Side-chain swaps in a minibinder against a Marinilactibacillus HEAT repeat protein

The starting design was a 70-residue helical minibinder that lay with its first two helices against a HEAT repeat domain-containing protein from Marinilactibacillus. Everything said here about structures and binding comes from computed predictions, not measurements.

Target: MDAETKMLFQLAKVNDWETQNKAFLLLIETVSNKADWVYEVWDKLVEDLSSSNIELRLRAGQLLSYLATSDTEKRILKVFPEIWNITYDLNHEFSVDLFQATWKIGLAGTEQRSMLFQAYEERFKETFIDLESNDEIVRFYILKNLIRLYEQLQDERTADLIQKLLYLESESRYKVNYQL

Starting design: MRSKGLIQKLERVIVNGSLEQLDLFFKKVKEVDYPVDLEEVLEIYRAYAELGASFSEEQVREIVEYRLGN

Predicted complex (target, then binder):
């Protein structure tokens, strides 16, 4: 890992919020490219998923999602349930930044994509089962993430899931069966 | 395995809900084809029923079997 990137990881841990946030945003830009040093930071990021500090948990989840395409050992398969659970712990209007990062896991490989699809479909269906709320925002961001993944992969499995979820949305809202 | 989110939703219905709301919950589970195992539901019921459930384990079993088809 080069000296600049190592400095960014150090600055992301300092007590000054503005300094740590700026370092984090630069790290996101850095990990958007292939990182051959992924395992130099992996275990610490996984530890941060359990932090009492919500911002550290969200940051770690995002960084690990971006790093999934550099994760040749497929360690993300064991970690993703913890990342995904953070989105439940927040159960607020805005887990958008973490949601928007998770589609990158689908770029990492077939196993990672299958795991992501199961989580997205289950979460989408849960919004219809909840008797107290109808979380249209969660459904919107799941579809948006799948569309982003499809734009990159152009694969049948991603398209099929998008169609399935659009069908569920249409049927639930209007009690009618639409074909696309 | 069952998602944390679905377990939390079922827990709320068990603790705070009516039998009618429990029936609606499993009707919705069937409508979206969410996979649910009867024994896992009963384990969740047994874990939370003392906190305020207004219905019995037998009523839960009957609804799940009726809505999800065995």
């Amino acid at each position: 890992m080069d000296a600049e990137t190592k400095m960014l990881f150090q600055l992301a841990k300092v007590n000054d919020w503005e300094t740590q946030n700026k370092a984090f945003l630069l790290l996101i830009e850095t990990v958007s490219n292939k990182a051959d040093w992924v395992y130099e930071v992996w275990d610490k990021l996984v530890e941060d998923l359990s932090s009492s500090n919500i911002e550290l948990r969200l940051r770690a989840g995002q960084l690990l999602s971006y790093l999934a395409t550099s994760d040749t050992e497929k360690r993300i398969l064991k970690v993703f349930p913890e990342i995904w659970n953070i989105t439940y712990d927040l159960n607020h209007e805005f887990s958008v930044d973490l949601f928007q990062a998770t589609w990158k896991i689908g770029l990492a490989g077939t196993e990672q994509r299958s795991m992501l699809f199961q989580a997205y479909e289950e979460r989408f269906k849960e919004t219809f089962i909840d008797l107290e709320s109808n979380d249209e925002i969660v459904r919107f961001y799941i579809l948006k993430n799948l569309i982003r993944l499809y734009e990159q992969l152009q694969d049948e499995r991603t398209a099929d899931l998008i169609q399935k979820l659009l069908y569920l949305e249409s049927e639930s809202r209007y009690k009618v069966n639409y074909q696309l | 395995m069952r998602s944390k989110g679905l377990i939390q939703k079922l827990e709320r219905v068990i603790v705070n809900g009516s039998l009618e709301q429990l029936d609606l919950f499993f009707k919705k589970v069937k409508e979206v084809d969410y996979p649910v195992d009867l024994e896992e539901v009963l384990e969740i019921y047994r874990a939370y029923a003392e906190l305020g459930a207004s219905f019995s384990e037998e009523q839960v079993r009957e609804i799940v079997e009726y809505r999800l088809g065995n």

The binder's Leu6, Phe25, Lys28, Val29, Val32 and Tyr34 surrounded Ile129 in a target loop, while its Lys4, Lys9 and Arg12 paired with acidic target residues. Below, residues numbered above 70 are the target's and the rest are the binder's. Each step was made on the best design so far, the parent sequence.

The first step, F25Y, changed a helix 2 ring that rested against the target's Ile129. In a word, the prediction was worse, and by a wide margin. The variant could not be placed reliably on the target, perhaps because the added hydroxyl was costly to bury in a nonpolar contact.

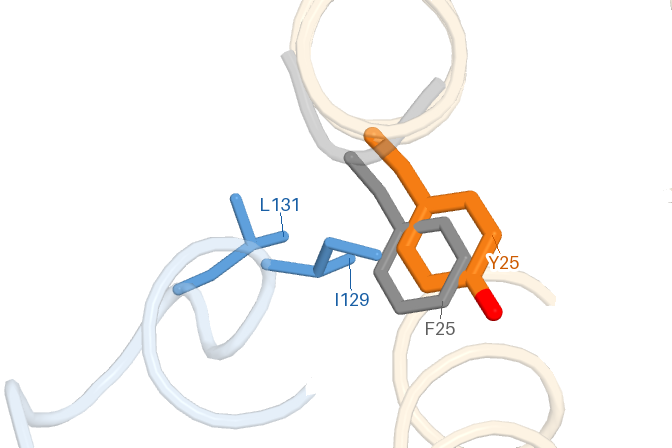
F25Y near the target's Ile129 and Leu131, with the old side chain gray, the new one orange and target residues blue. Each close-up shows one of several predicted models, with close polar atoms joined by dashes; the text goes by what most predictions agree on, which may be fewer bonds.

V13I enlarged a helix 1 residue that grazed Leu131. Predicted affinity decreased relative to the parent sequence. Ile13 brushed Asp130 instead, and Gln21 and Leu24 left Leu131. Lys9 gained hydrogen bonds to the target backbone but lost its salt bridge to Asp130, so the extra bulk may have disturbed the fit along the loop.

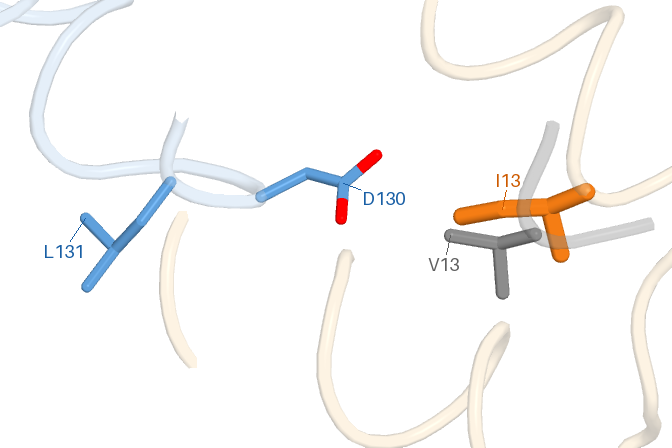
V13I beside the target's Asp130 and Leu131.

L6M and E11K came together in helix 1, where Leu6 lay against Glu126 and Ile129 and Glu11 had no lasting target contact. They yielded a binder predicted to grip more firmly, and both were kept. Met6 held the same partners, Lys11 stayed free, and Lys4 settled against Tyr88. Flexible methionine may have fitted better, or the added positive charge may have suited this acidic surface; the two effects were not separated.

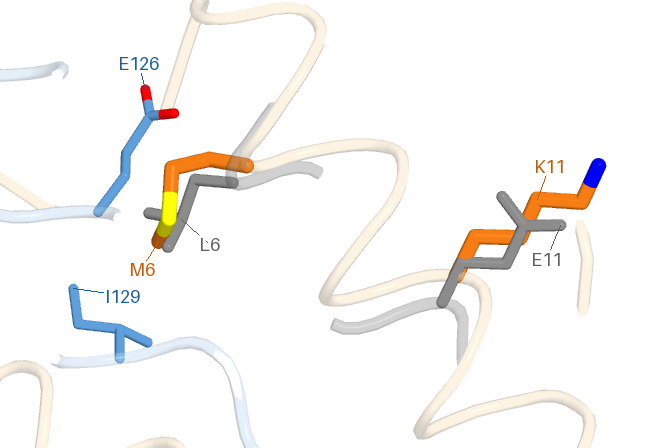
L6M and E11K, with the target's Glu126 and Ile129.

Next came L24E, at a helix 2 leucine that touched Leu131. Predicted affinity was raised, and the swap was carried forward. Glu24 made no regular contact, and Gln21 and Lys28 also let go of Leu131. Lys9 traded a salt bridge to Glu126 for hydrogen bonds to the backbone of Glu126 and Ile129. Covering Leu131 was apparently dispensable. Similar shifts had accompanied V13I, however, so they do not fully explain the gain.

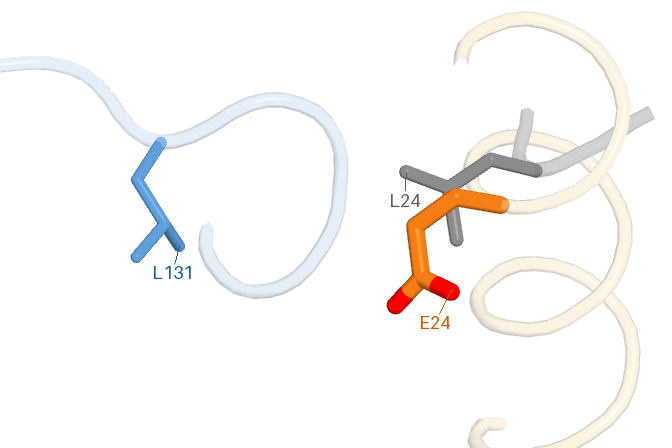
L24E beside the target's Leu131.

S3R, K4R and Y34F formed one step. Ser3 had hydrogen-bonded to Tyr88 and Glu126, and Lys4 had touched Asn85 and Tyr88 while pairing with Asp89. Tyr34 had spanned Glu122, Lys125, Glu126 and Ile129, hydrogen-bonding to Glu126. Following these swaps, the complex showed impaired binding in the model. Arg3 paired with Glu122, Arg4 kept the lysine's partners and Phe34 kept the ring contacts. The hydrogen bonds from positions 3 and 34 were gone, though, and Met6 lifted off the target. A looser hold around Glu126 was a plausible cause, with no single swap identifiable as responsible.

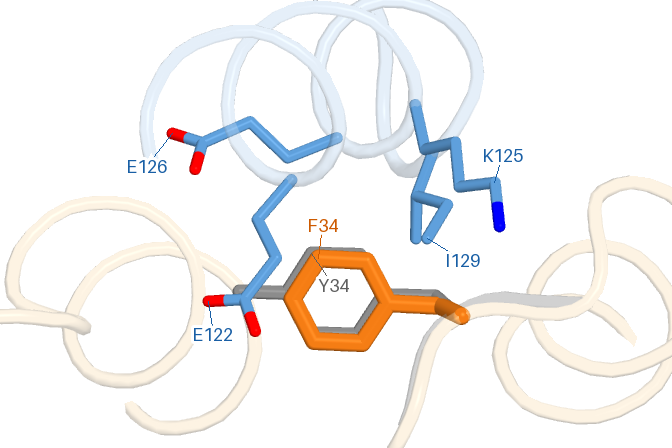
Y34F among the target's Glu122, Lys125, Glu126 and Ile129.

S3T changed the same hydrogen-bonding serine, alongside R12Y at a helix 1 arginine that formed salt bridges with Asp130 and Glu132. The computed verdict was much worse. Thr3 preserved the serine's bonds, but Tyr12 found no stable partner. The binder shifted, losing contacts from Lys9 to Asp130 and Lys28 to Ile129. Removing a positive charge from the acidic loop seemed the likelier cause, although neither swap was tested alone.

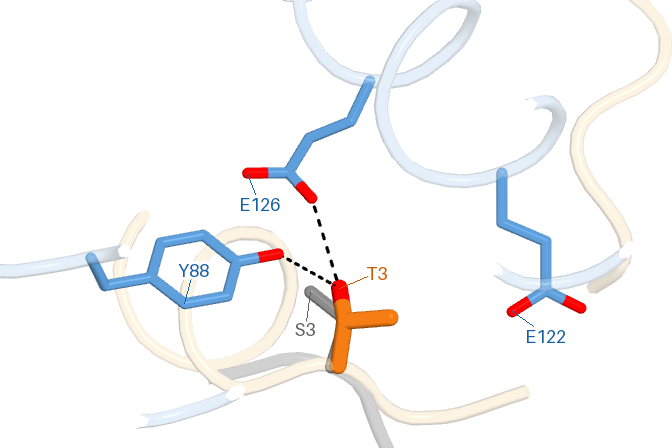
S3T with the target's Tyr88, Glu122 and Glu126.

G5T, V13L and V32R were tried together. Gly5 had skimmed Tyr88 and Glu126, and Val13 had skimmed Asp130. Val32 had nestled against Lys125, Phe128 and Ile129, with a backbone hydrogen bond to Lys125. Predicted affinity fell far below that of the parent sequence, and no dependable binding arrangement emerged. A long, charged arginine probably suited that nonpolar niche poorly, but added bulk at positions 5 and 13 could also have contributed.

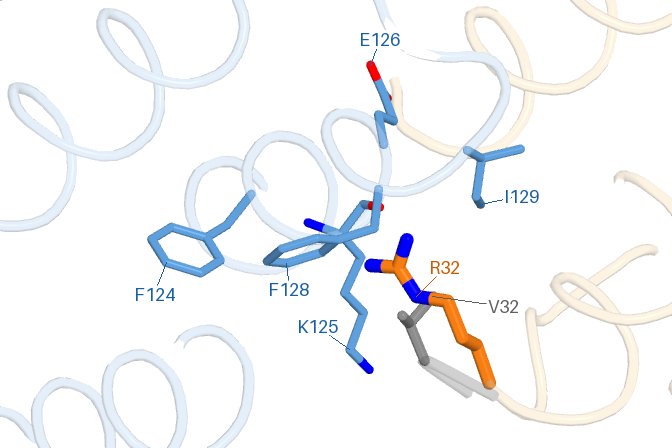
V32R laid onto the earlier design's pose, near the target's Lys125, Phe128 and Ile129.

Q8R in helix 1, S56T in a loop and R67Y in helix 4 all replaced residues without a persistent target contact. The resulting binder was expected to hold the target more firmly and became the parent sequence. Arg8 formed a salt bridge with Glu132, Lys9 gained one with Asp135, Arg12 leaned against Glu132, and Pro35 met Glu122. Thr56 and Tyr67 remained off the interface. Better charge pairing through Arg8 was the natural inference, though that swap was not isolated.

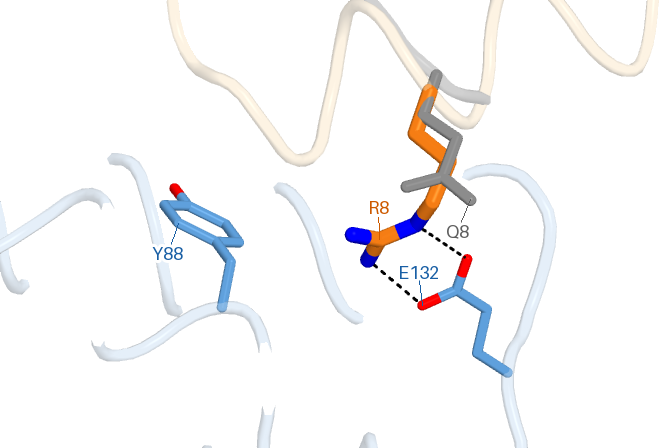
Q8R with the target's Tyr88 and Glu132.

E31P replaced a helix 2 glutamate that paired with Lys175. Modelled affinity was sharply lowered, and the binder had no well-defined position. Proline removed the charge and cannot donate a helical backbone hydrogen bond, so it may have both cost the salt bridge and distorted the approach to Val32.

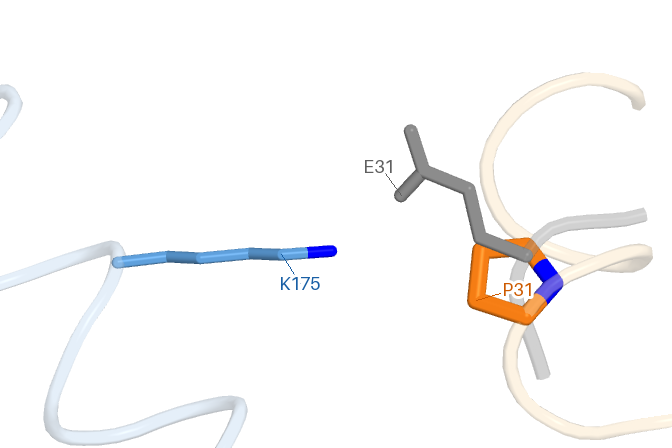
E31P laid onto the earlier design's pose, near the target's Lys175.

K4V shortened a lysine that by then simply rested against Asn85 and Tyr88. Predicted binding was essentially unchanged, and the parent sequence stayed. Val4 touched the same residues, suggesting that this spot did not depend on a positive charge.

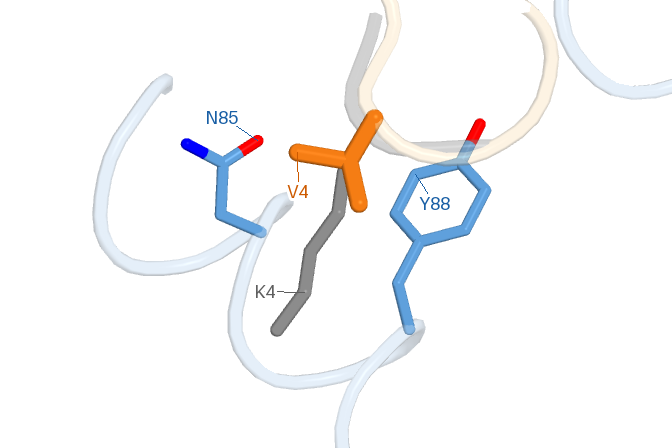
K4V against the target's Asn85 and Tyr88.

R8E reversed the charge that paired with Glu132, and V13P changed the valine at the edge of Asp130. The pair was predicted to be far worse, with no trustworthy placement on the target. Glu8 would be expected to repel Glu132 and Pro13 could disrupt helix 1; either might have sufficed.

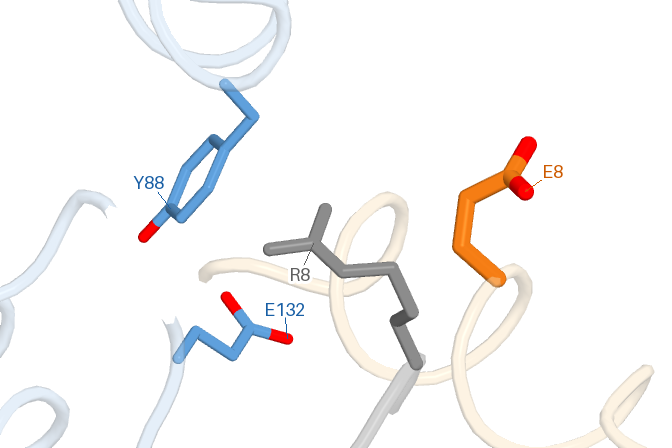
R8E laid onto the earlier design's pose, near the target's Tyr88 and Glu132.

L51Q altered a helix 3 leucine outside the interface. Computed affinity roughly matched that of the parent sequence, which was retained. Gln51 likewise stayed clear of the target. Tyr34 lost its hydrogen bond to Glu126, suggesting that this bond alone was not critical.

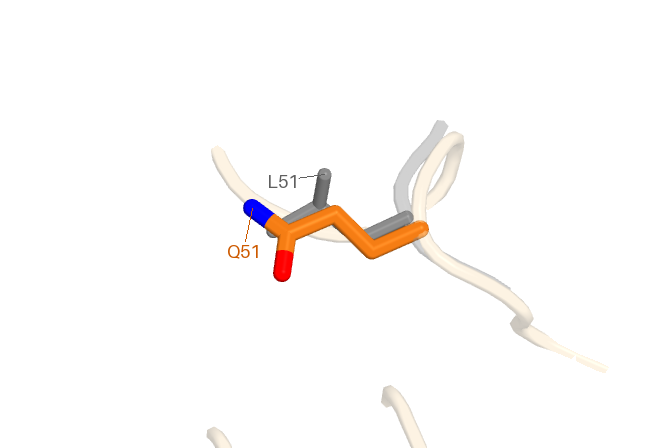
L51Q, with no target residue close enough to be drawn.

K4V, at the lysine against Asn85 and Tyr88, was then combined with E50P, at a helix 3 glutamate away from the target. This binder was predicted to grip far less firmly. Val4 kept its partners and Pro50 had none, so the contacts offered no explanation. Since K4V alone had been neutral, the proline was implicated, probably through damage to the binder's own fold.

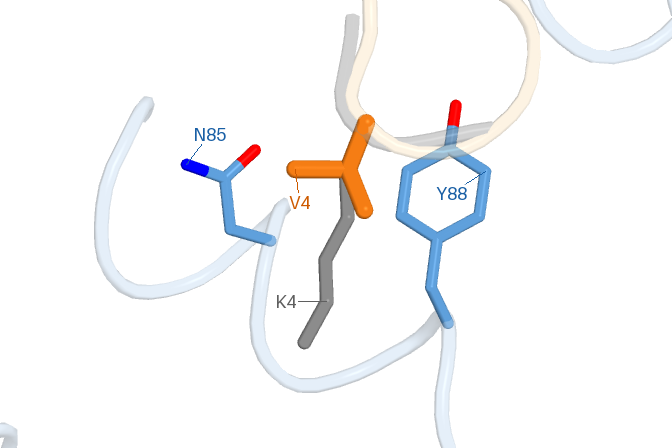
K4V beside the target's Asn85 and Tyr88.

K28R exchanged a helix 2 lysine lying against Ile129 for another basic residue. Predicted affinity was greatly lowered, and the model could not settle on a bound position. Charge was conserved, so arginine's broader tip may have fitted poorly beside the loop.

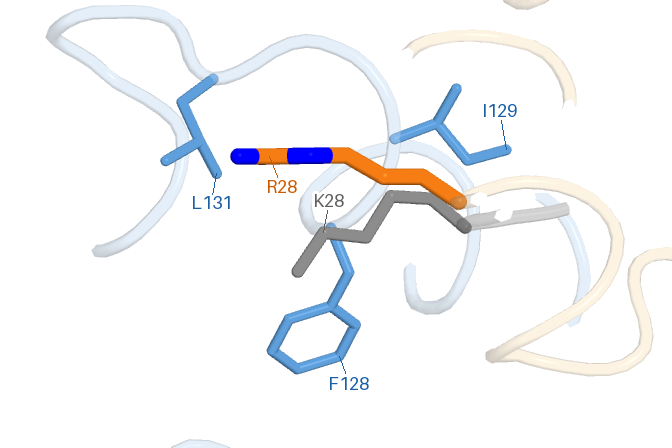
K28R laid onto the earlier design's pose, near the target's Phe128, Ile129 and Leu131.

D33Q changed a loop aspartate whose backbone hydrogen-bonded to Lys125. After the swap, modelled binding was severely impaired, with no credible docked structure. Glutamine could in principle make the same backbone bond, so the aspartate side chain may have shaped the turn between Val32 and Tyr34 or offered a favorable charge near Lys125.

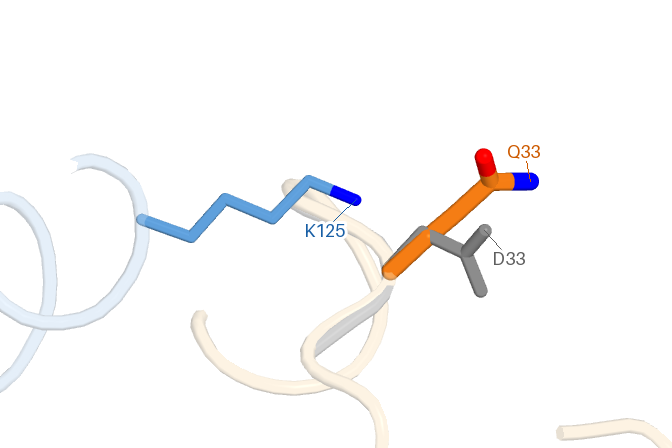
D33Q laid onto the earlier design's pose, near the target's Lys125.

The best design overall carried L6M, Q8R, E11K, L24E, S56T and R67Y. It was predicted to bind far better than the start, with a confidently modelled interface.

Final design: MRSKGMIRKLKRVIVNGSLEQLDEFFKKVKEVDYPVDLEEVLEIYRAYAELGASFTEEQVREIVEYYLGN

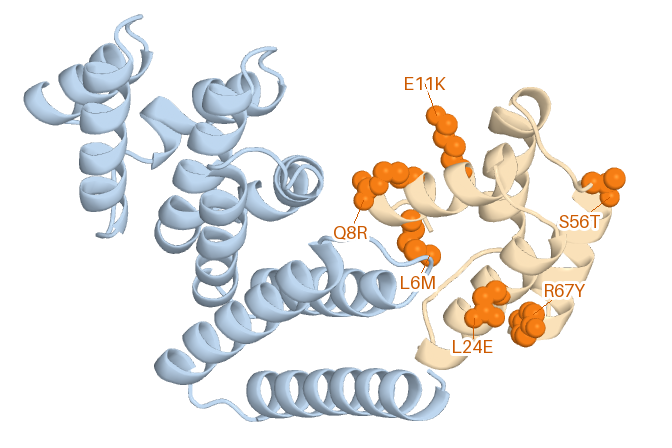
The whole final complex, with the target pale blue, the binder pale orange and side chains that differ from the start as orange spheres.

For this target, the predictions favor a close, largely nonpolar collar around Ile129, made from the binder's Met6, Phe25, Val29, Val32, Tyr34 and the stem of Lys28. Beside it they favor basic side chains at positions 8, 9 and 12, facing the target's Asp130, Glu132 and Asp135. They also favor keeping a small hydroxyl residue at position 3 for Glu126, Glu31 for Lys175, and Asp33 in the turn by Lys125. Position 4 accepted lysine or valine, and position 24 did better as glutamate than as a leucine covering Leu131. They argue against extra bulk at position 13, prolines within helices, and neutral or acidic replacements for the arginines facing Glu132. Around Ile129, even swaps as mild as F25Y and K28R were strongly disfavored.